Editing a Minibinder Against an Anti-Sigma Factor Antagonist

The target was an anti-sigma factor antagonist from Methylococcales.

Target sequence: MKIQIKTINGILFLVLEENRLDCRLAIDFKDKVSELVAEGSRLIILDLSAVDFIDSSGIGCLVTSLKLLGPQGRIVIWGLKAPVESMFKLTRMDRVFKLCSSEEQALQAVLN

Starting binder sequence: SNEREGLRRFLELLQEILAEKKVKLKELKKEKDKAEEDKAPEAERKRVAGDYRFLKNFIPVYEAIIKDIIEELNN

In silico complex, binder last:
Amino acid sequence: MKIQIKTINGILFLVLEENRLDCRLAIDFKDKVSELVAEGSRLIILDLSAVDFIDSSGIGCLVTSLKLLGPQGRIVIWGLKAPVESMFKLTRMDRVFKLCSSEEQALQAVLN
Amino acid sequence: SNEREGLRRFLELLQEILAEKKVKLKELKKEKDKAEEDKAPEAERKRVAGDYRFLKNFIPVYEAIIKDIIEELNN
């Protein structure tokens, strides 16, 4: 799984450099988040701008990742392409995750 | 505890969404069947069928997550 990881001022910046977030990657993604949570991470900015496709397992791993962060945890997502955004809307994941149009907007959202 | 209360609120949100999506799935099934019966344009039929299949696959994944949360709260 190609993923870039940076921590800046207690905020975890994740860039998924895969074209698909699906059943093939869902376990690896969840396991990576679990490791980062065990290291103390609670605030995540997730860049999905490279992702062209998501399936139900991909959305499921995002929900599981948010659960792992606990009640004080946040995942803000930015960069959704139209096909992926449609799946987030179909499943009402906009009620679960804050969706932003830029990294700057995501940073403001994760801090508030 | 605050963590258990937070988990209960998360569970309530997920259960509300799941109930809404089960209703939506039935609506999509009707829309899919009508588009096929009416011989709607291919692009419309593919979109509706795709949405139906996605949501049909999503519901069991969501149910599994909800079940795990319920089991954790009963611990």

Every structure and binding outcome described here was computed rather than measured.

The first design combined two binder edits, Lys22→Pro in the first helix and Tyr62→Ile in the second. Lys22 had no lasting contact with the target, while Tyr62 lay against target Met93. According to the model, the pair probably enhanced recognition, and this became the working design. Pro22 made no steady contact either, and Ile62 only grazed target Val63. However, binder Phe58 now reached Met93, binder Leu13 met target Val96, and binder Lys21 moved its hydrogen bond from the backbone of target Leu90 to that of Thr91. Removing the bulky tyrosine may have let the helices settle differently, but neither edit was tested alone.

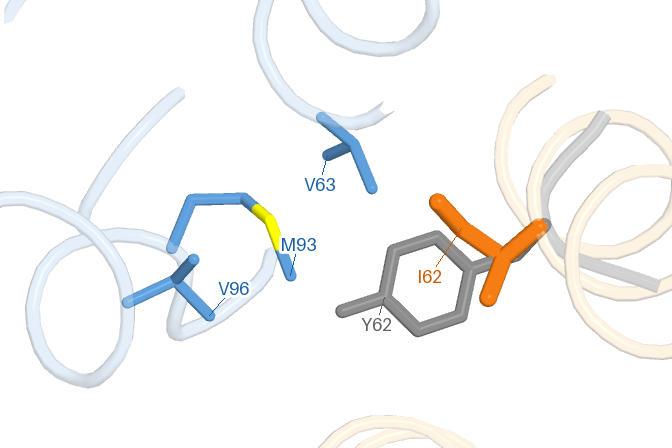
Tyr62→Ile near target Val63, Met93 and Val96, with the old side chain in gray, the new one in orange and target residues in blue. Dashes in these pictures mark polar contacts in a single prediction; the text follows the consensus of the predictions, so the two can differ.

The next edit, Asp51→Lys, changed a second-helix residue that rested on target Leu90. The variant showed essentially unchanged predicted binding and was not kept. Lysine rested on Leu90 too. A leucine side chain offers no charged partner, which may explain why reversing the charge mattered little.

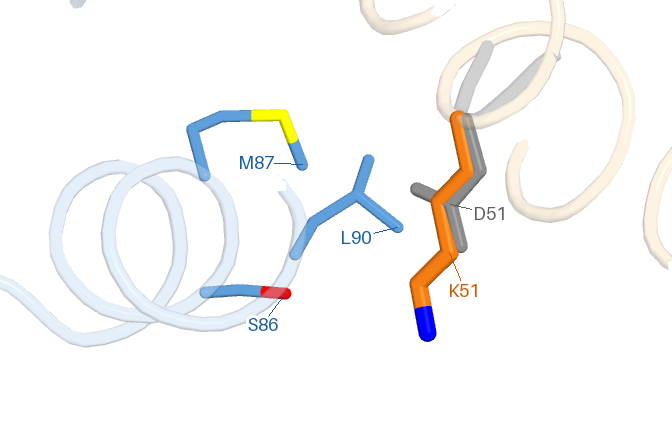
Asp51→Lys near target Ser86, Met87 and Leu90.

In the binder's first helix, Phe10→Met replaced a ring that covered target Val63, Leu66 and Lys67. Modelled binding stayed about level, so Phe10 remained. Methionine reached the same three residues, suggesting that a flexible nonpolar chain could serve here as well as a ring.

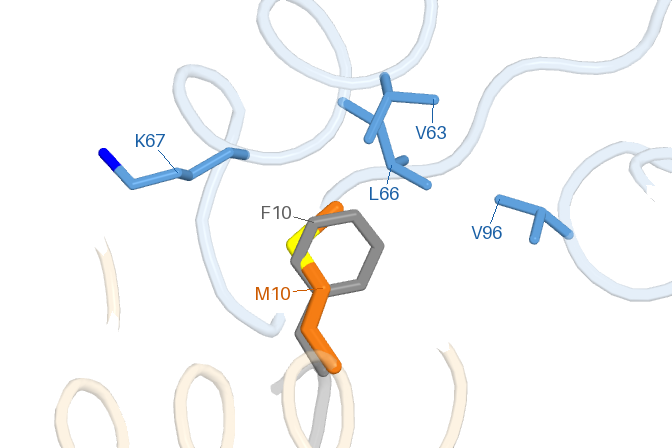
Phe10→Met near target Val63, Leu66, Lys67 and Val96.

One turn along, Leu13→Phe enlarged the binder side chain that touched target Val96. The predicted effect on binding was unfavorable, and the edit was dropped. Phenylalanine still touched Val96, but binder Glu16 lost its salt bridge to target Arg95, and binder Lys21 its hydrogen bond to target Thr91. The ring may have been too bulky for these neighboring polar contacts to hold.

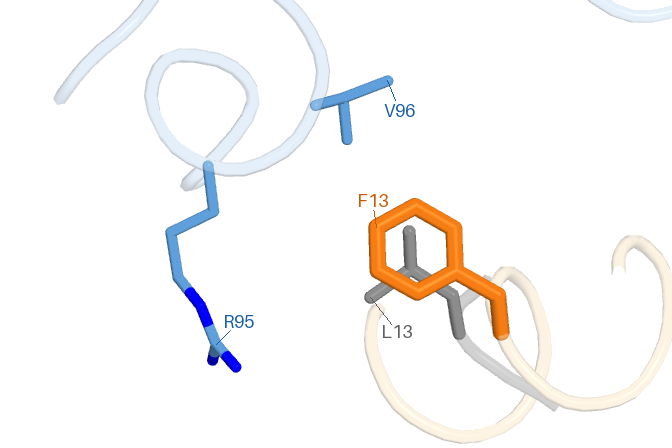
Leu13→Phe near target Arg95 and Val96.

Ile65→Gly and Glu72→Ile came together in the binder's second helix. Ile65 sat against target Gly60 and Val63, and Glu72 formed a salt bridge with target Lys67. The computed verdict was strongly destabilizing for binding, and both edits were discarded. Gly65 had no steady contact, Ile72 merely brushed Lys67, and binder Phe10 and Leu14 both came away from Val63. The design had given up nonpolar packing and a charge pair while gaining a glycine, which tends to weaken helices. Any of these could have contributed.

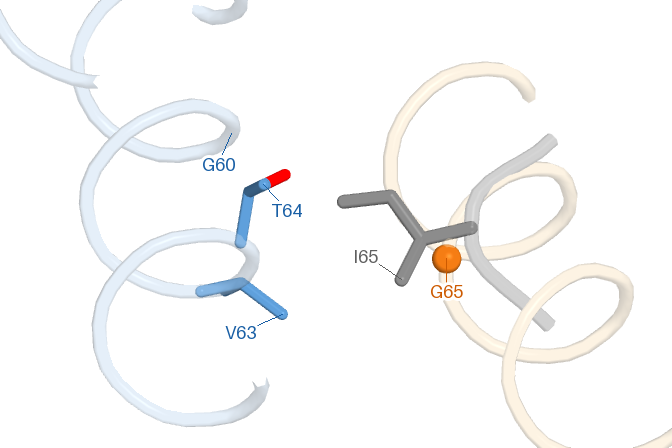
Ile65→Gly near target Gly60, Val63 and Thr64.

Another pair on that helix was Phe58→Ile and Ile69→Asp. Phe58 lay against target Ile59, Thr91 and Met93, with a backbone hydrogen bond to Ser56, while Ile69 leaned on target Lys67. By the model's account, the pair probably impaired recognition, and it was set aside. Ile58 touched Ser56, Ile59 and Thr91 but left Met93 to binder Ile62, and the hydrogen bond was gone. Asp69 gained a salt bridge to Lys67. That charge pair apparently could not offset the losses, though the two edits' effects could not be separated.

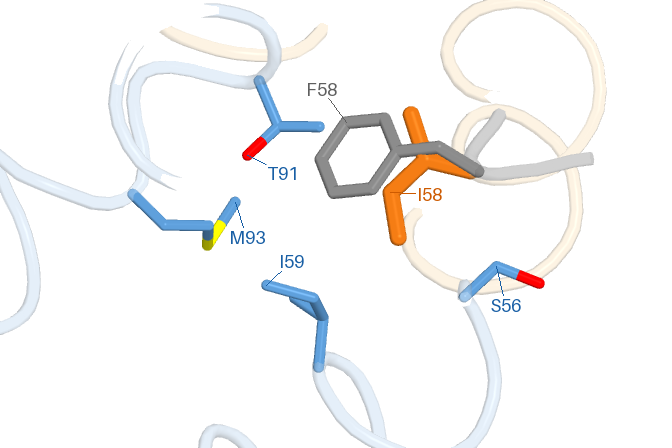
Phe58→Ile near target Ser56, Ile59, Thr91 and Met93.

Lys21→Arg altered the binder residue that touched target Thr91 and hydrogen-bonded to its backbone. This variant showed much the same predicted binding, and the working design stood. Arginine still touched Thr91 but bonded to the backbone of Leu90 instead, plausibly trading one hydrogen bond for an equivalent one.

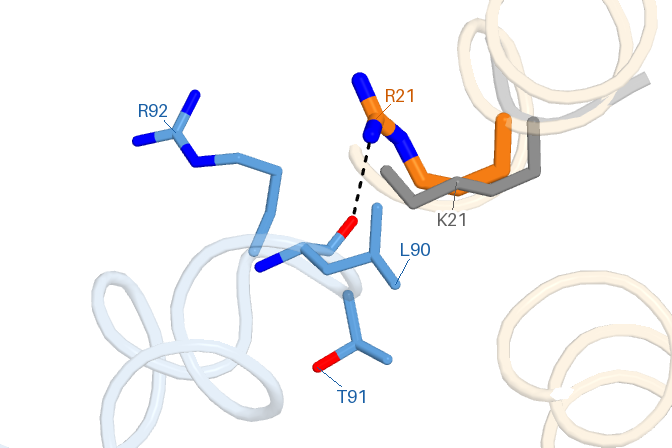
Lys21→Arg near target Leu90, Thr91 and Arg92.

Early in the binder's first helix, Leu7→Met replaced a residue lying against target Lys67. Computed binding showed no real change, and Leu7 was retained. Methionine made the same contact, as might be expected of a similarly sized nonpolar side chain.

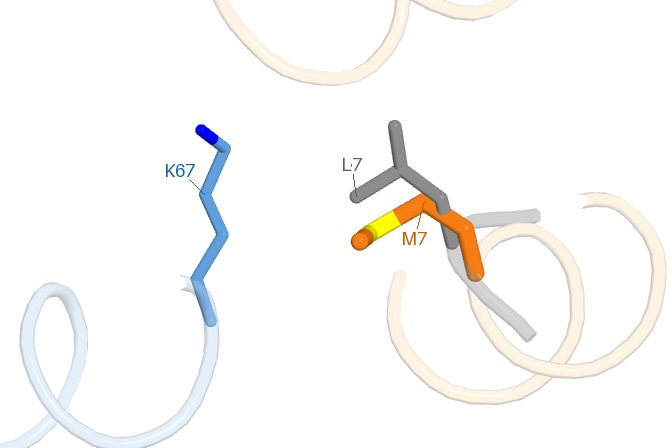
Leu7→Met near target Lys67.

Glu16→Asp shortened the binder's acidic partner for target Arg95. The predicted effect was negligible, and the edit was not adopted. Aspartate preserved the salt bridge, perhaps because the long arginine side chain could make up the distance.

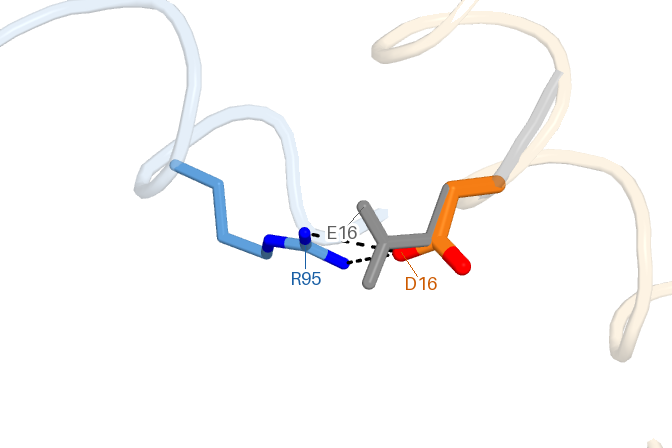
Glu16→Asp near target Arg95.

The following design introduced two aromatic residues, Glu16→Trp and Ile65→Tyr. Binder Glu16 had paired with target Arg95, and binder Ile65 had covered target Gly60 and Val63. The model judged the combination highly destabilizing for binding, and it went no further. Trp16 lay against target Arg92 and Arg95 without a salt bridge. Tyr65 kept the isoleucine's contacts and added hydrogen bonds to target Thr64 and the Gly60 backbone, but binder Leu14, Lys21 and Val61 each lost a contact. The large rings may have wedged the surfaces apart, although neither could be blamed individually.

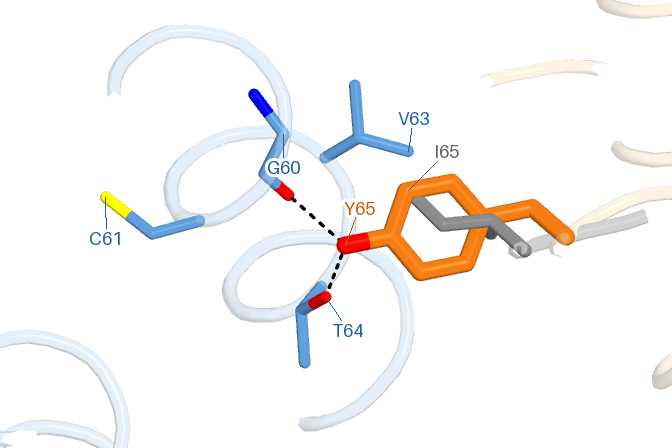
Ile65→Tyr near target Gly60, Cys61, Val63 and Thr64.

Leu14→Ser placed a small polar residue where the binder's first helix met target Val63. The model indicated that this probably weakened recognition, so Leu14 stayed. Serine made no lasting contact, and the hydrogen bond from binder Lys21 to target Thr91 disappeared. Leucine had likely been useful in shielding the nonpolar valine from water.

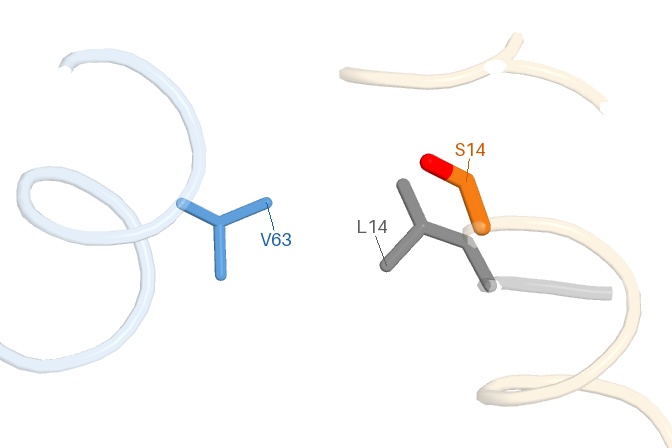
Leu14→Ser near target Val63.

Leu7→Lys returned to the binder position beside target Lys67. The variant showed comparable predicted binding and was not carried forward. The new lysine had no steady target contact. Together with the methionine result, this suggested that position 7 contributed little.

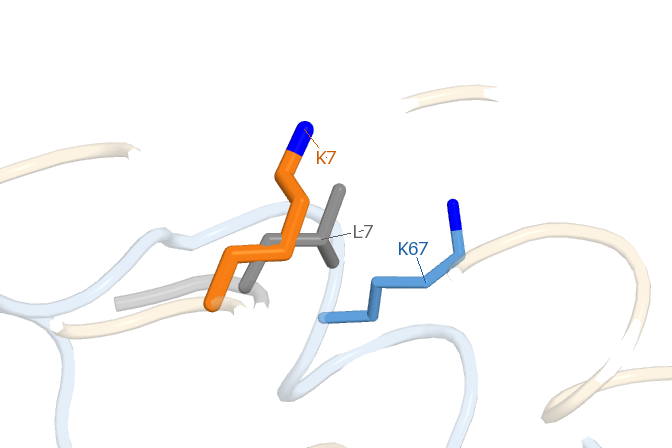
Leu7→Lys near target Lys67.

Asp51→Asn removed the charge from the binder residue resting on target Leu90. Modelled binding was again about the same, and Asp51 remained. Asparagine kept the contact. With acidic, basic and neutral residues all faring alike, charge seemed unimportant here.

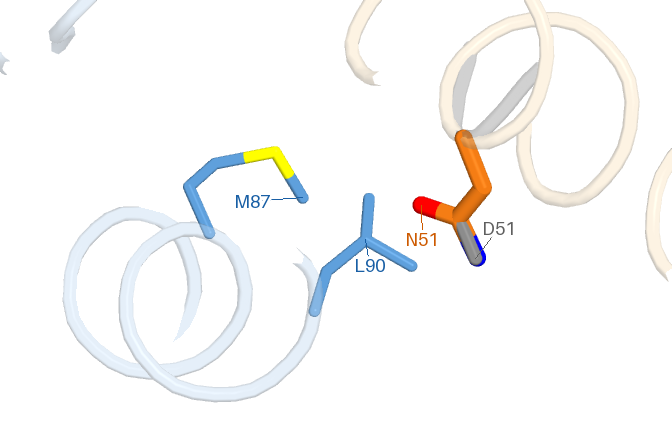
Asp51→Asn near target Met87 and Leu90.

Leu13→Tyr was then combined with Asn57→Ser. Binder Leu13 touched target Val96, while Asn57, in the second helix, only skimmed target Ser56. The predicted effect on binding was adverse, and neither edit was kept. Tyr13 lay against target Arg95 and Val96 and hydrogen-bonded to the Arg95 backbone, and Ser57 bonded to Ser56. Yet binder Glu16 and Lys21 lost the same polar contacts as with Leu13→Phe, and Lys21 came close to the like charge of target Arg92. The parallel pointed to the ring at position 13, without excluding a part for Ser57.

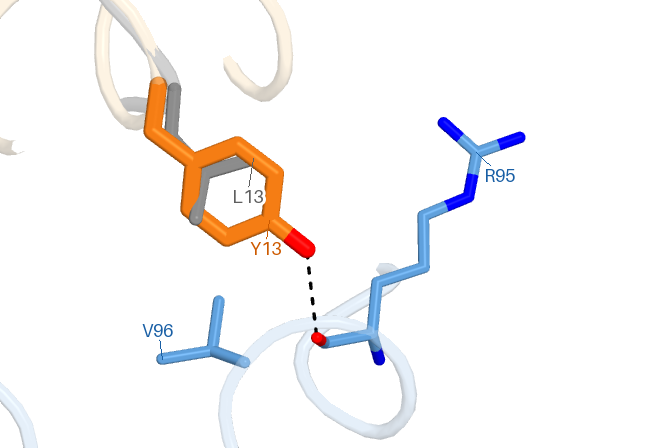
Leu13→Tyr near target Arg95 and Val96.

Lys21→His revisited the binder residue that lay against target Thr91 and bonded to its backbone. The computed verdict was stabilizing for binding, and this variant became the working design. Histidine kept the hydrogen bond, binder Ile17 gained contacts with target Arg92 and Arg95, and binder Phe58 settled against target Ser56. Arginine at position 21 had brought the same Ile17 contacts without benefit, so those alone did not explain the gain. Histidine, shorter and mostly uncharged, may have suited the neighborhood of Arg92 better than either long, positive side chain.

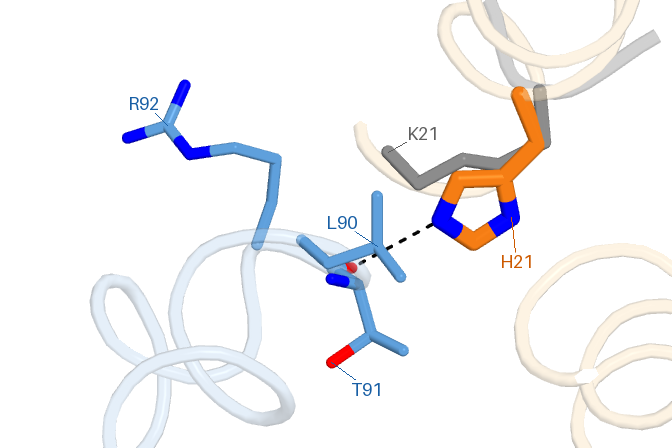
Lys21→His near target Leu90, Thr91 and Arg92.

On this background, Glu16→Gln and Asp51→Asn neutralized two binder acids, the first paired with target Arg95 and the second resting on target Leu90. In the model, the pair probably left recognition intact, and the working design was unchanged. Gln16 hydrogen-bonded to Arg95, Asn51 stayed on Leu90, and binder Leu28 also reached Leu90. A neutral polar partner for Arg95 appeared sufficient in this setting.

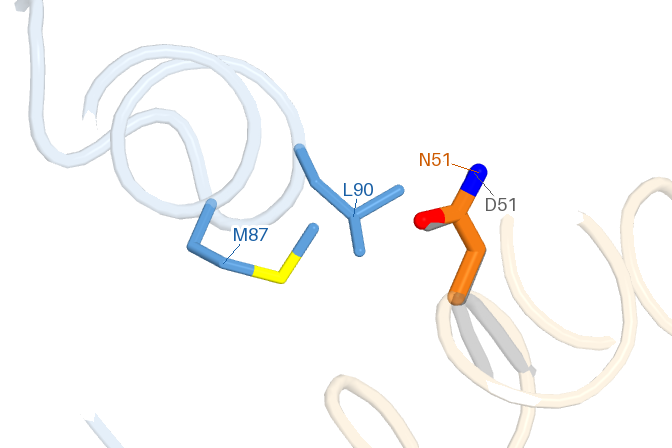
Asp51→Asn near target Met87 and Leu90.

The best design overall carried Lys22→Pro, Tyr62→Ile and Lys21→His. Its modelled interface was a confident one, and its predicted binding was far better than that of the starting binder.

Final binder sequence: SNEREGLRRFLELLQEILAEHPVKLKELKKEKDKAEEDKAPEAERKRVAGDYRFLKNFIPVIEAIIKDIIEELNN

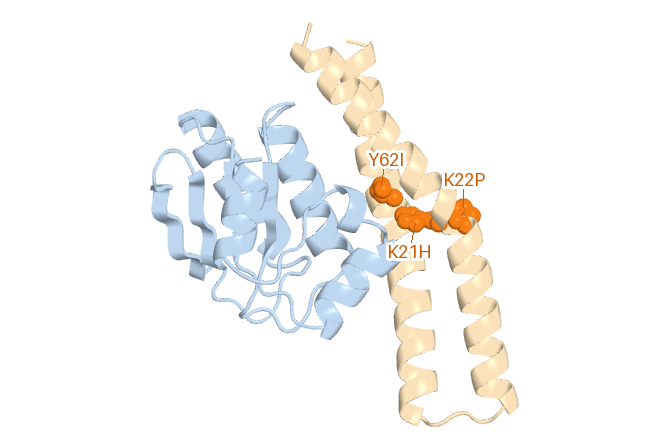
The final complex, with the target in pale blue, the binder in pale orange and the side chains that differ from the start as orange spheres.

Taken together, the predictions favored close nonpolar packing on the target's helices. Around target Gly60 and Val63, that meant leucine at binder position 14, phenylalanine or methionine at 10, and isoleucine at 65. Binder Phe54 and Phe58 covered the patch formed by target Ser56, Ile59, Met87, Leu90, Thr91 and Met93, with Ile17 alongside, although Phe54 and Ile17 were never varied. Leucine suited position 13, opposite target Val96.

Among the polar contacts, the predictions favored histidine at binder position 21 for the backbone of target Thr91, and an acid or glutamine at 16 for Arg95. Binder Glu20 paired with target Arg92 and Arg95, and Glu72 with Lys67, though neither was tested alone. Positions 7 and 51 accepted every replacement tried.

The predictions argued against a ring at position 13 and a small polar residue at 14. Less certainly, since these edits came in pairs, they also disfavored glycine or tyrosine at 65 and loss of the ring at 58. New hydrogen bonds and salt bridges did not improve predicted binding in the designs that gave up established contacts along the way.